The target is thymidylate synthase from Flavobacteriaceae, or possibly one domain of it.

Target sequence: MKKSYNTPYGLMECYENYLVFHLASDGVTGEASKEILSFAMKHYVNRKYVFIASRKFASPISPSAYKAINPKYMVGLAIVSESDAVKKEAYNEQGLFNGAFSYFKTIAEAEDWANTVVRKS

Starting binder: DERRKRIWREQLKDQIQNFIEKIAKEAGDDFDYDKFAKLLKKAKNADEFEELLKKLDKAIKDMGEQFKRYHKQIKKNIDILKILEQ

Predicted structure:
């Protein structure tokens, strides 16, 4: 069942096995991450899901943002952007996440991947 | 579908390429970057990516936890690709 949340940091679109989060601006702090994840936890109570982050900005995400993640339920993270700068930054952050990680140019590619990730996990 | 296999293979190659570059920066002359870059160029499927990843286990043995997390993430993506290739 699809449900959307307008958060201070962007639009969160929740689907059965994954959410798509459209970042409104660059720079995600640990505090912002906790608030973003509270929306995800509210929707995916005790269910496994993939977080698909649609990013236009290459600014680094704080390592503390990753500490708020519970990898038991958030089993995958996909970064979506057509920007090579965002891709490079995503790979620099890859080691901070304790789950399946991938980068794609389109949301549709990430959605296909996310469904497989949840099914396997 | 062959388009999805190509996309996931390309994405996985990018991850492994970044990983071996990070290993090379950390290990310097103790890591044969050219050998692994060549092996990666030749790898065509999940099984071949997995064989390459296993060869990297020794190279990261004494490195920081971040390298072990990269290794685990790449392994997960290999397993996911295996599902698509089956």
């Amino acid at each position: 069942m699809k449900k959307s949340y307008n958060t201070p940091y962007g639009l969160m679109e929740c689907y059965e096995n994954y959410l798509v989060f459209h970042l409104a601006s660059d720079g995600v702090t640990g505090e912002a991450s906790k608030e973003i994840l509270s929306f995800a936890m509210k929707h995916y109570v005790n269910r496994k899901y993939v977080f698909i982050a649609s990013r236009k900005f290459a600014s680094p995400i704080s390592p503390s943002a990753y500490k708020a993640i519970n990898p038991k339920y958030m089993v995958g993270l996909a970064i979506v952007s057509e920007s090579d700068a965002v891709k490079k930054e995503a790979y620099n952050e890859q080691g901070l996440f304790n789950g399946a990680f991938s980068y794609f140019k389109t949301i549709a590619e990430a959605e296909d991947w996310a469904n497989t990730v949840v099914r396997k996990s | 579908d062959e388009r999805r296999k190509r996309i996931w293979r390309e994405q996985l190659k990018d991850q492994i390429q970044n990983f071996i570059e990070k290993i090379a920066k950390e290990a310097g002359d103790d890591f044969d970057y050219d050998k692994f870059a060549k092996l990666l160029k030749k790898a065509k499927n999940a099984d071949e990516f997995e064989e390459l990843l296993k060869k990297l286990d020794k190279a990261i043995k004494d490195m920081g936890e971040q390298f072990k997390r990269y290794h685990k993430q790449i392994k997960k993506n290999i397993d996911i690709l295996k599902i698509l290739e089956q």

Every structure and binding outcome described here is a computed prediction rather than a measurement.

The first round makes the replacement Y70F in the binder's fourth helix, and the result is predicted to bind more tightly. The tyrosine lies against the target's Q94 and G95 and hydrogen bonds to the backbone of N92. Phenylalanine gives up that bond but keeps the packing, which suggests that nonpolar contact matters more here than the hydroxyl. Y70F enters the working design.

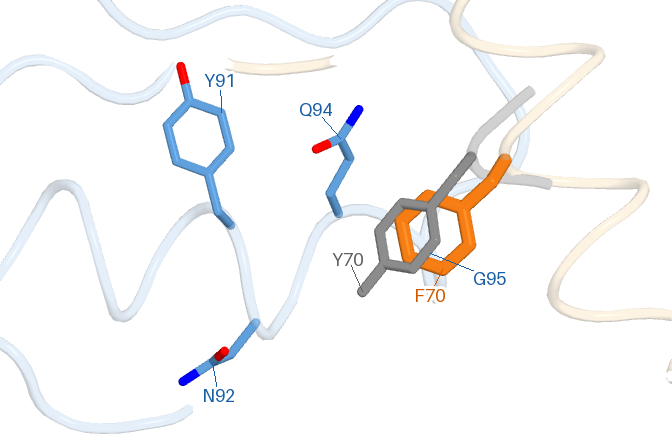
Y70F beside target residues Y91, N92, Q94 and G95, with the old side chain in gray, the new one in orange and the target's residues in blue. Here and below, any dashes link polar atoms that lie close in one sampled model; some don't hold up in repeat predictions, and the text doesn't count them.

Next comes I7V, in the first helix, which leaves predicted binding about the same. Isoleucine touches the target's F104 and E109, while the shorter valine reaches only F104. The contact with E109 seems to contribute little, and the working design keeps isoleucine.

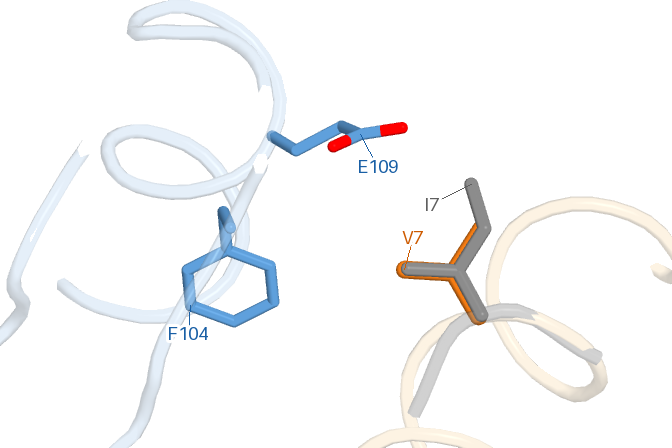
I7V with the target's F104 and E109.

Round three pairs I7V with N18P, also in the first helix, for a large predicted loss. Valine this time touches both F104 and E109. The binder's N18 had been hydrogen bonding to the target's Q94 and the backbone of Y91, whereas proline only grazes Y91. The binder also loses D14's packing against Y91 and Q73's bond to the Q94 side chain. Since I7V alone was neutral, proline is the likely cause: it has no backbone NH and tends to distort a helix. Neither replacement is kept.

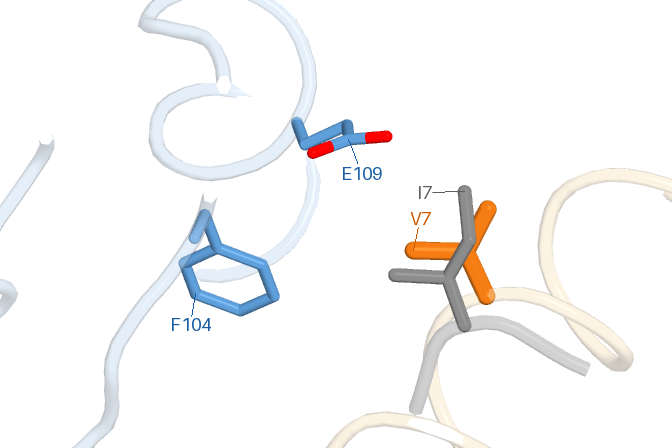
I7V, one of this round's two replacements, with target residues F104 and E109.

With Q73F, in the fourth helix, the binder is predicted to bind far more weakly. The glutamine hydrogen bonds to the target backbone at Q94, F97 and G99, as well as to the Q94 side chain, and rests against F101. A phenyl ring can make none of those bonds, which may explain why the model can no longer place the binder reliably. Glutamine stays.

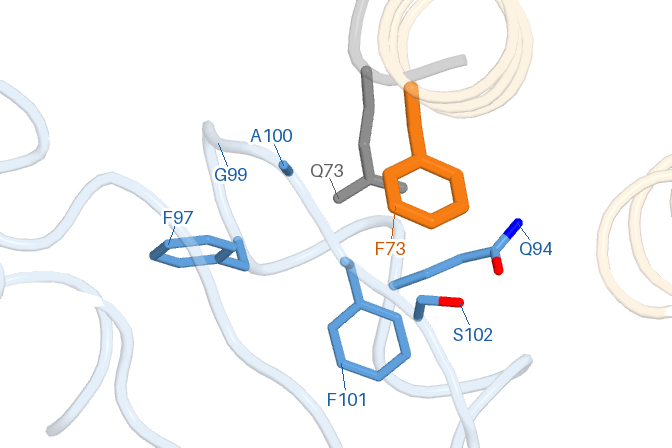
Q73F among target residues Q94, F97, G99 and F101.

Round five combines Q11E in the first helix with F36Y in the second, and the modelled interface is essentially unchanged. Like glutamine, glutamate hydrogen bonds to the target's Y91 and the backbone of Y103, though its packing shifts from S102 toward Y91. Position 36 has no consistent contact with the target as either residue. The pair is set aside.

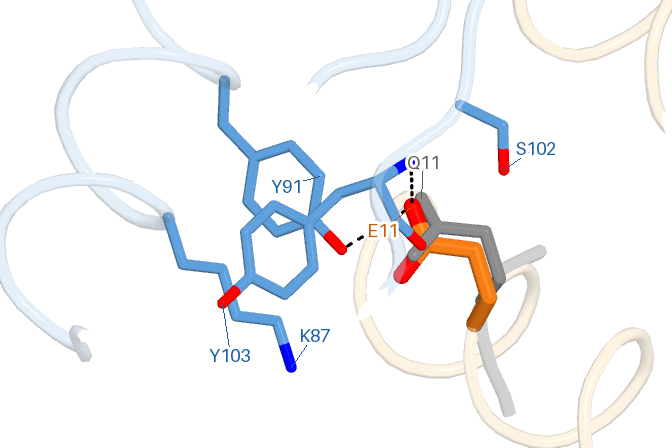
Q11E with the target's K87, Y91, S102 and Y103.

I74V, in the fourth helix, brings no clear predicted gain or loss. Both side chains merely brush the target's Q94, so a methyl group probably matters little here. Nearby, the binder's K76 picks up contact with A100, and Q73 loses its bond to the Q94 side chain. Isoleucine remains.

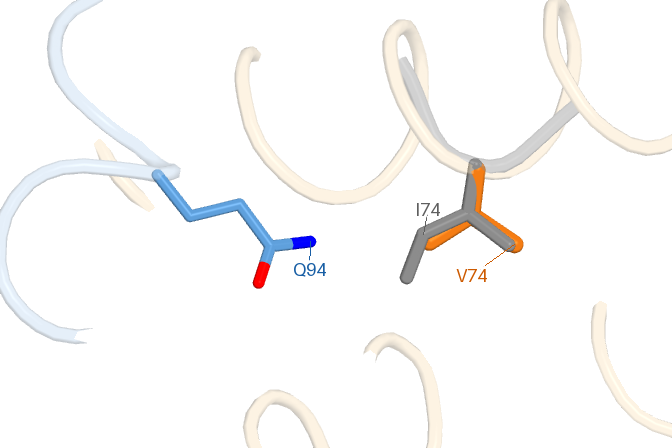
I74V next to the target's Q94.

R3K, near the start of the first helix, is predicted to bind about as well as the working design. It swaps one positive side chain for another at a position where neither engages the target steadily, and it is not adopted.

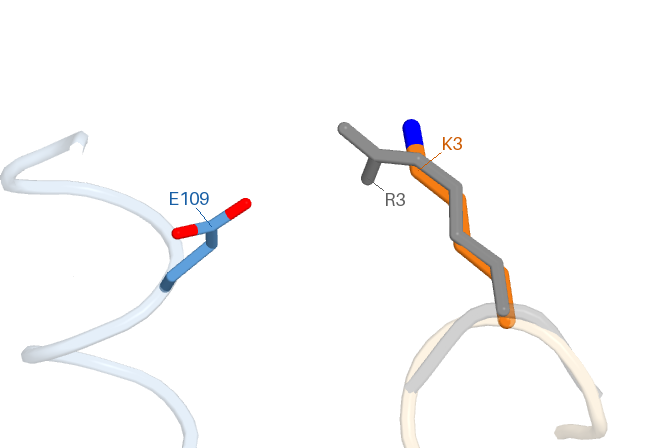
R3K and the target's E109.

Round eight makes Q11E together with F70I, and the modelled interface improves greatly. E11 preserves the hydrogen bonds to the target's Y91 and Y103 backbone, while I70 covers Q94 and G95 as phenylalanine did. Elsewhere, the binder's Q66 gains contact with G95 and N77 bonds to W113, while Q15, K76 and I83 lose packing against Q94, G99 and T116, respectively.

Q11E made little difference when paired with F36Y, which hints that the branched isoleucine fits the target helix better than a flat ring. F70I is never tested alone, however, so the gain belongs to the pair. Both join the working design.

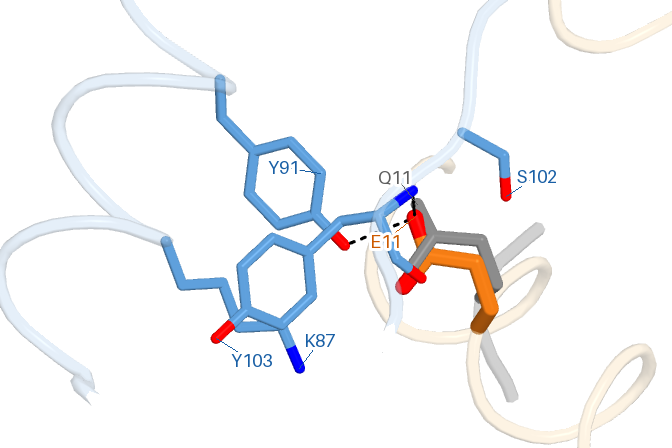
Q11E, made here alongside F70I, with target residues K87, Y91, S102 and Y103.

Q73Y is predicted to weaken binding sharply. Tyrosine still packs against the target's Q94 and F101 and hydrogen bonds to Q94, but the bonds to the backbone of Q94, F97 and G99 disappear. Other binder contacts shift too: N18 gains a bond to Q94 as Q15 loses one, W8 leaves F104, and Q66 leaves G95. Both aromatic replacements at 73 suggest that this stretch of target backbone needs a slim amide able to donate and accept hydrogen bonds. Q73 is retained.

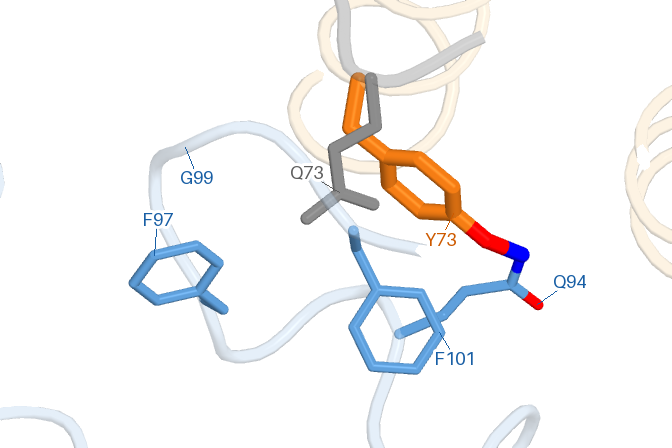
Q73Y with the target's Q94, F97, G99 and F101.

W8L, in the first helix, gives a predicted gain. Tryptophan lies against the target's F104, W113 and T116, while leucine makes only glancing contact with W113. In exchange, the binder's R4 packs against D112 and forms a salt bridge with it, and E11 meets S102. Perhaps the smaller residue lets the helix settle more comfortably, although the contacts do not establish this. W8L is carried forward.

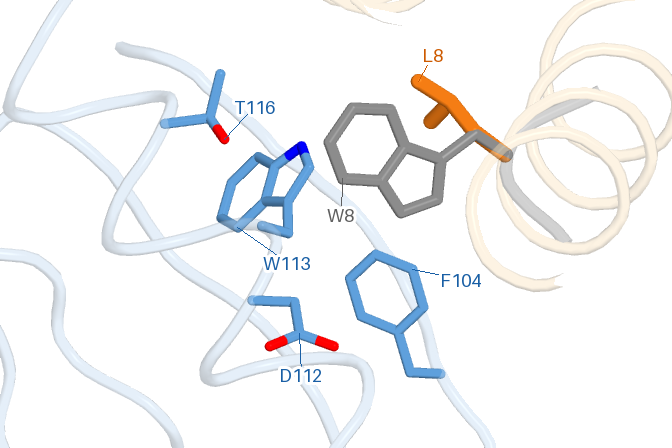
W8L near target residues F104, D112, W113 and T116.

Round eleven introduces Q15L in the first helix and N77Y in the fourth, and the design is predicted to bind much worse. Both original residues hydrogen bond to the backbone of the target's F101. Q15 also bonds to Q94 and touches Y91, while N77 bonds to S102 and W113. With both amides gone, the model finds no dependable binding arrangement. Lost hydrogen bonds or crowding by tyrosine could be responsible, but the two replacements cannot be separated. Both are dropped.

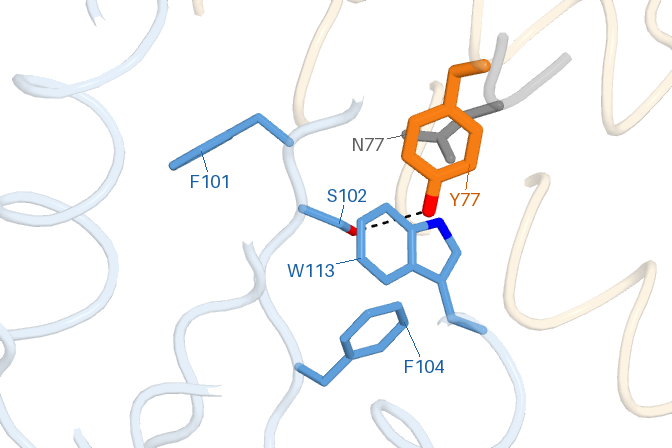
N77Y, made here alongside Q15L, with the target's F101, S102, F104 and W113.

R4E reverses a charge in the first helix, yet predicted binding holds level. Glutamate still touches the target's D112, but puts a like charge where arginine made a salt bridge. That bridge therefore seems dispensable, and is a doubtful explanation for the predicted gain from W8L. The working design keeps arginine.

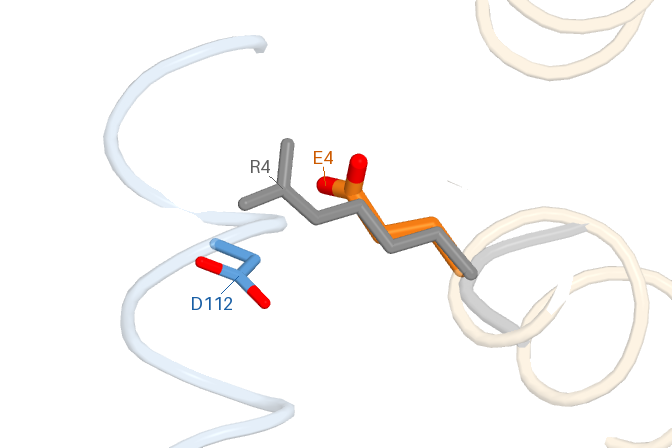
R4E beside the target's D112.

With R3Q, the modelled interface again stays much as it was. Glutamine has no more lasting contact with the target than arginine does, so removing the charge appears to matter little. R3 stays.

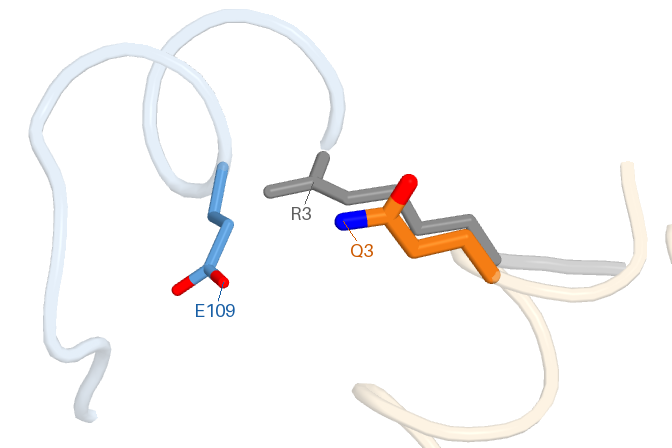
R3Q and the target's E109.

D79Y, toward the end of the fourth helix, has little predicted effect. Aspartate scarcely reaches the target's K120, whereas tyrosine packs against it, and the binder's K76 trades contact with A100 for a hydrogen bond to the K120 backbone. Extra contact with a flexible lysine at the edge of the site may be worth little. The replacement is not kept.

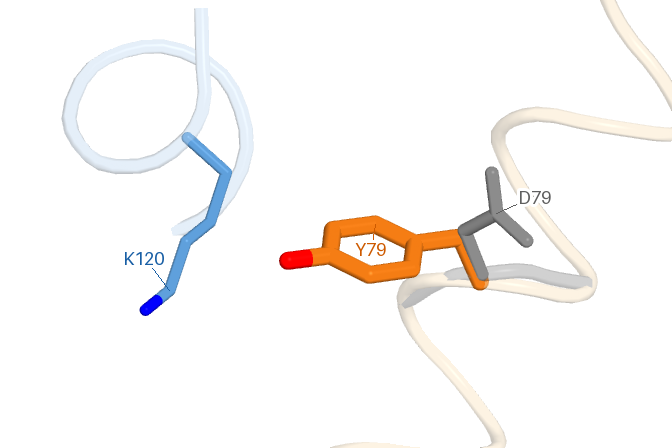
D79Y next to the target's K120.

In round fifteen, E11F makes the modelled interface deteriorate. The ring packs against the target's Y91, S102 and Y103, as glutamate does, but cannot hydrogen bond to Y91 or the Y103 backbone. The binder also loses Q15's bond to F101, Q73's bond to the Q94 side chain and D14's packing against K87. New bonds from D14 and Q15 to Y91, and contact between I80 and W113, evidently do not compensate. Position 11 seems to need a hydrogen bond acceptor, which glutamine and glutamate both supply, and E11 remains.

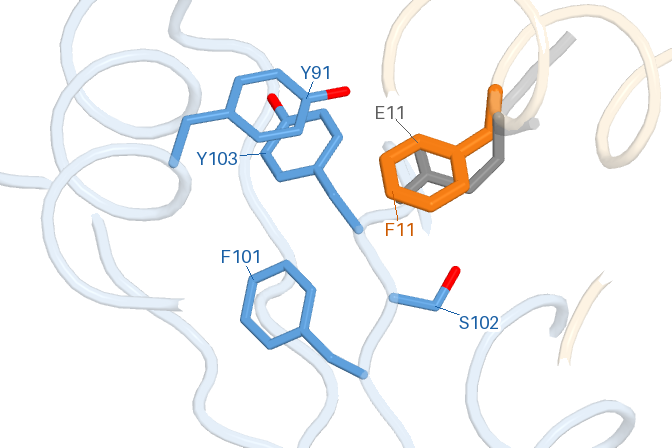
E11F among target residues Y91, F101, S102 and Y103.

D14S, in the first helix, is predicted to neither strengthen nor weaken binding. Aspartate forms a salt bridge with the target's K87 and touches Y91. Serine hydrogen bonds to K87 and still touches Y91, so a neutral polar group appears sufficient. The working design is unchanged.

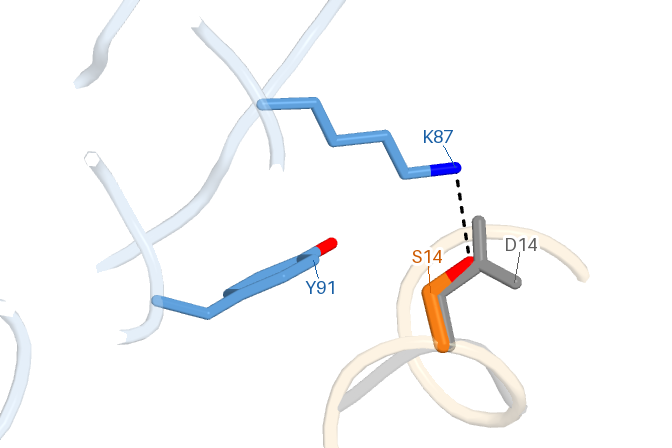
D14S with the target's K87 and Y91.

I70A is predicted to bind more weakly. Isoleucine covers the target's Q94 and G95, but alanine reaches only Q94. The binder's R69 moves against G95, and Q15 loses its bond to Q94. Glycine leaves a shallow hollow on a helix surface, and alanine is probably too small to fill it. I70 stays.

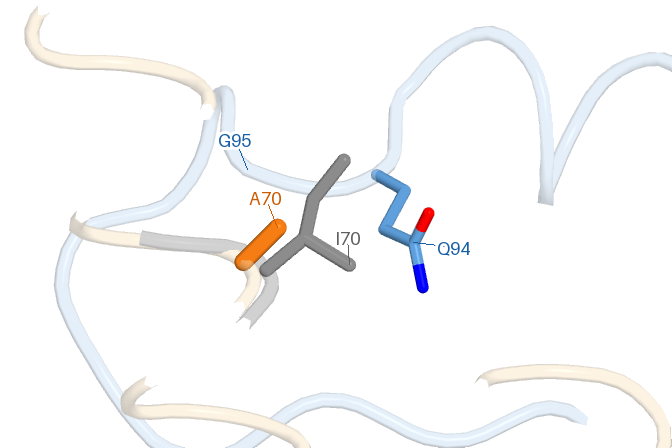
I70A beside the target's Q94 and G95.

Q66D, a turn earlier in the fourth helix, leaves predicted binding roughly where it was. Either residue touches the target's G95, a contact that seems indifferent to the added charge, although the binder's Q15 loses its bond to Q94. Glutamine is retained.

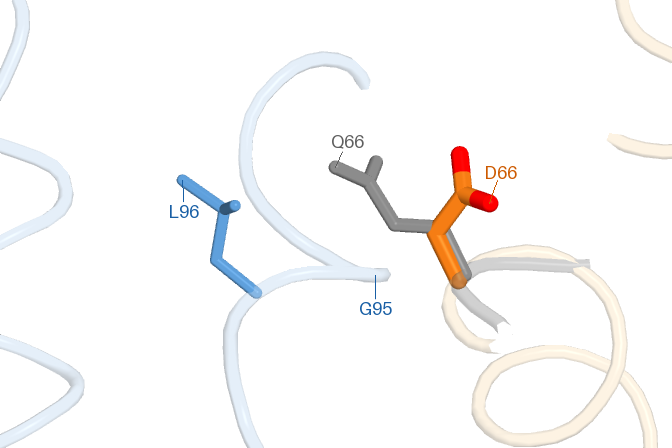
Q66D near the target's G95 and L96.

The best design overall carries W8L, Q11E and Y70I, the last reached by way of phenylalanine. It is predicted to bind far more tightly than the starting binder, with a confidently modelled interface.

Final binder: DERRKRILREELKDQIQNFIEKIAKEAGDDFDYDKFAKLLKKAKNADEFEELLKKLDKAIKDMGEQFKRIHKQIKKNIDILKILEQ

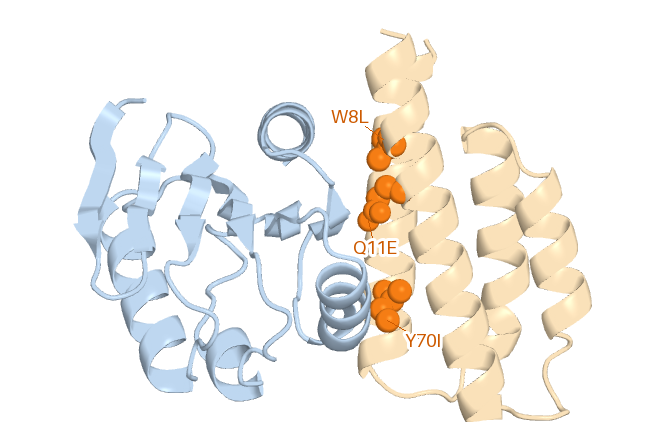
The final complex, with the target in pale blue, the binder in pale orange and the side chains that differ from the start as orange spheres.

Against this target, the predictions favor a polar core supplied by the binder's first and fourth helices. Glutamine at 73 bonds to the target backbone at Q94, F97 and G99, and glutamate or glutamine at 11 bonds to Y91 and Y103. The amides at 15 and 77 reach the backbone of F101 and are worth preserving, though they were only tested together. Beside this core, the predictions favor a substantial nonpolar side chain at 70 over the target's Q94 and G95, with isoleucine in the best design, and leucine over tryptophan at 8.

Binder positions 3, 4, 7, 14, 66, 74 and 79 tolerate the replacements tried, and the salt bridges to the target's K87 and D112 each appear optional. The predictions argue against aromatic rings at 11 or 73, alanine at 70, the combination of Q15L and N77Y and, most likely, proline at 18.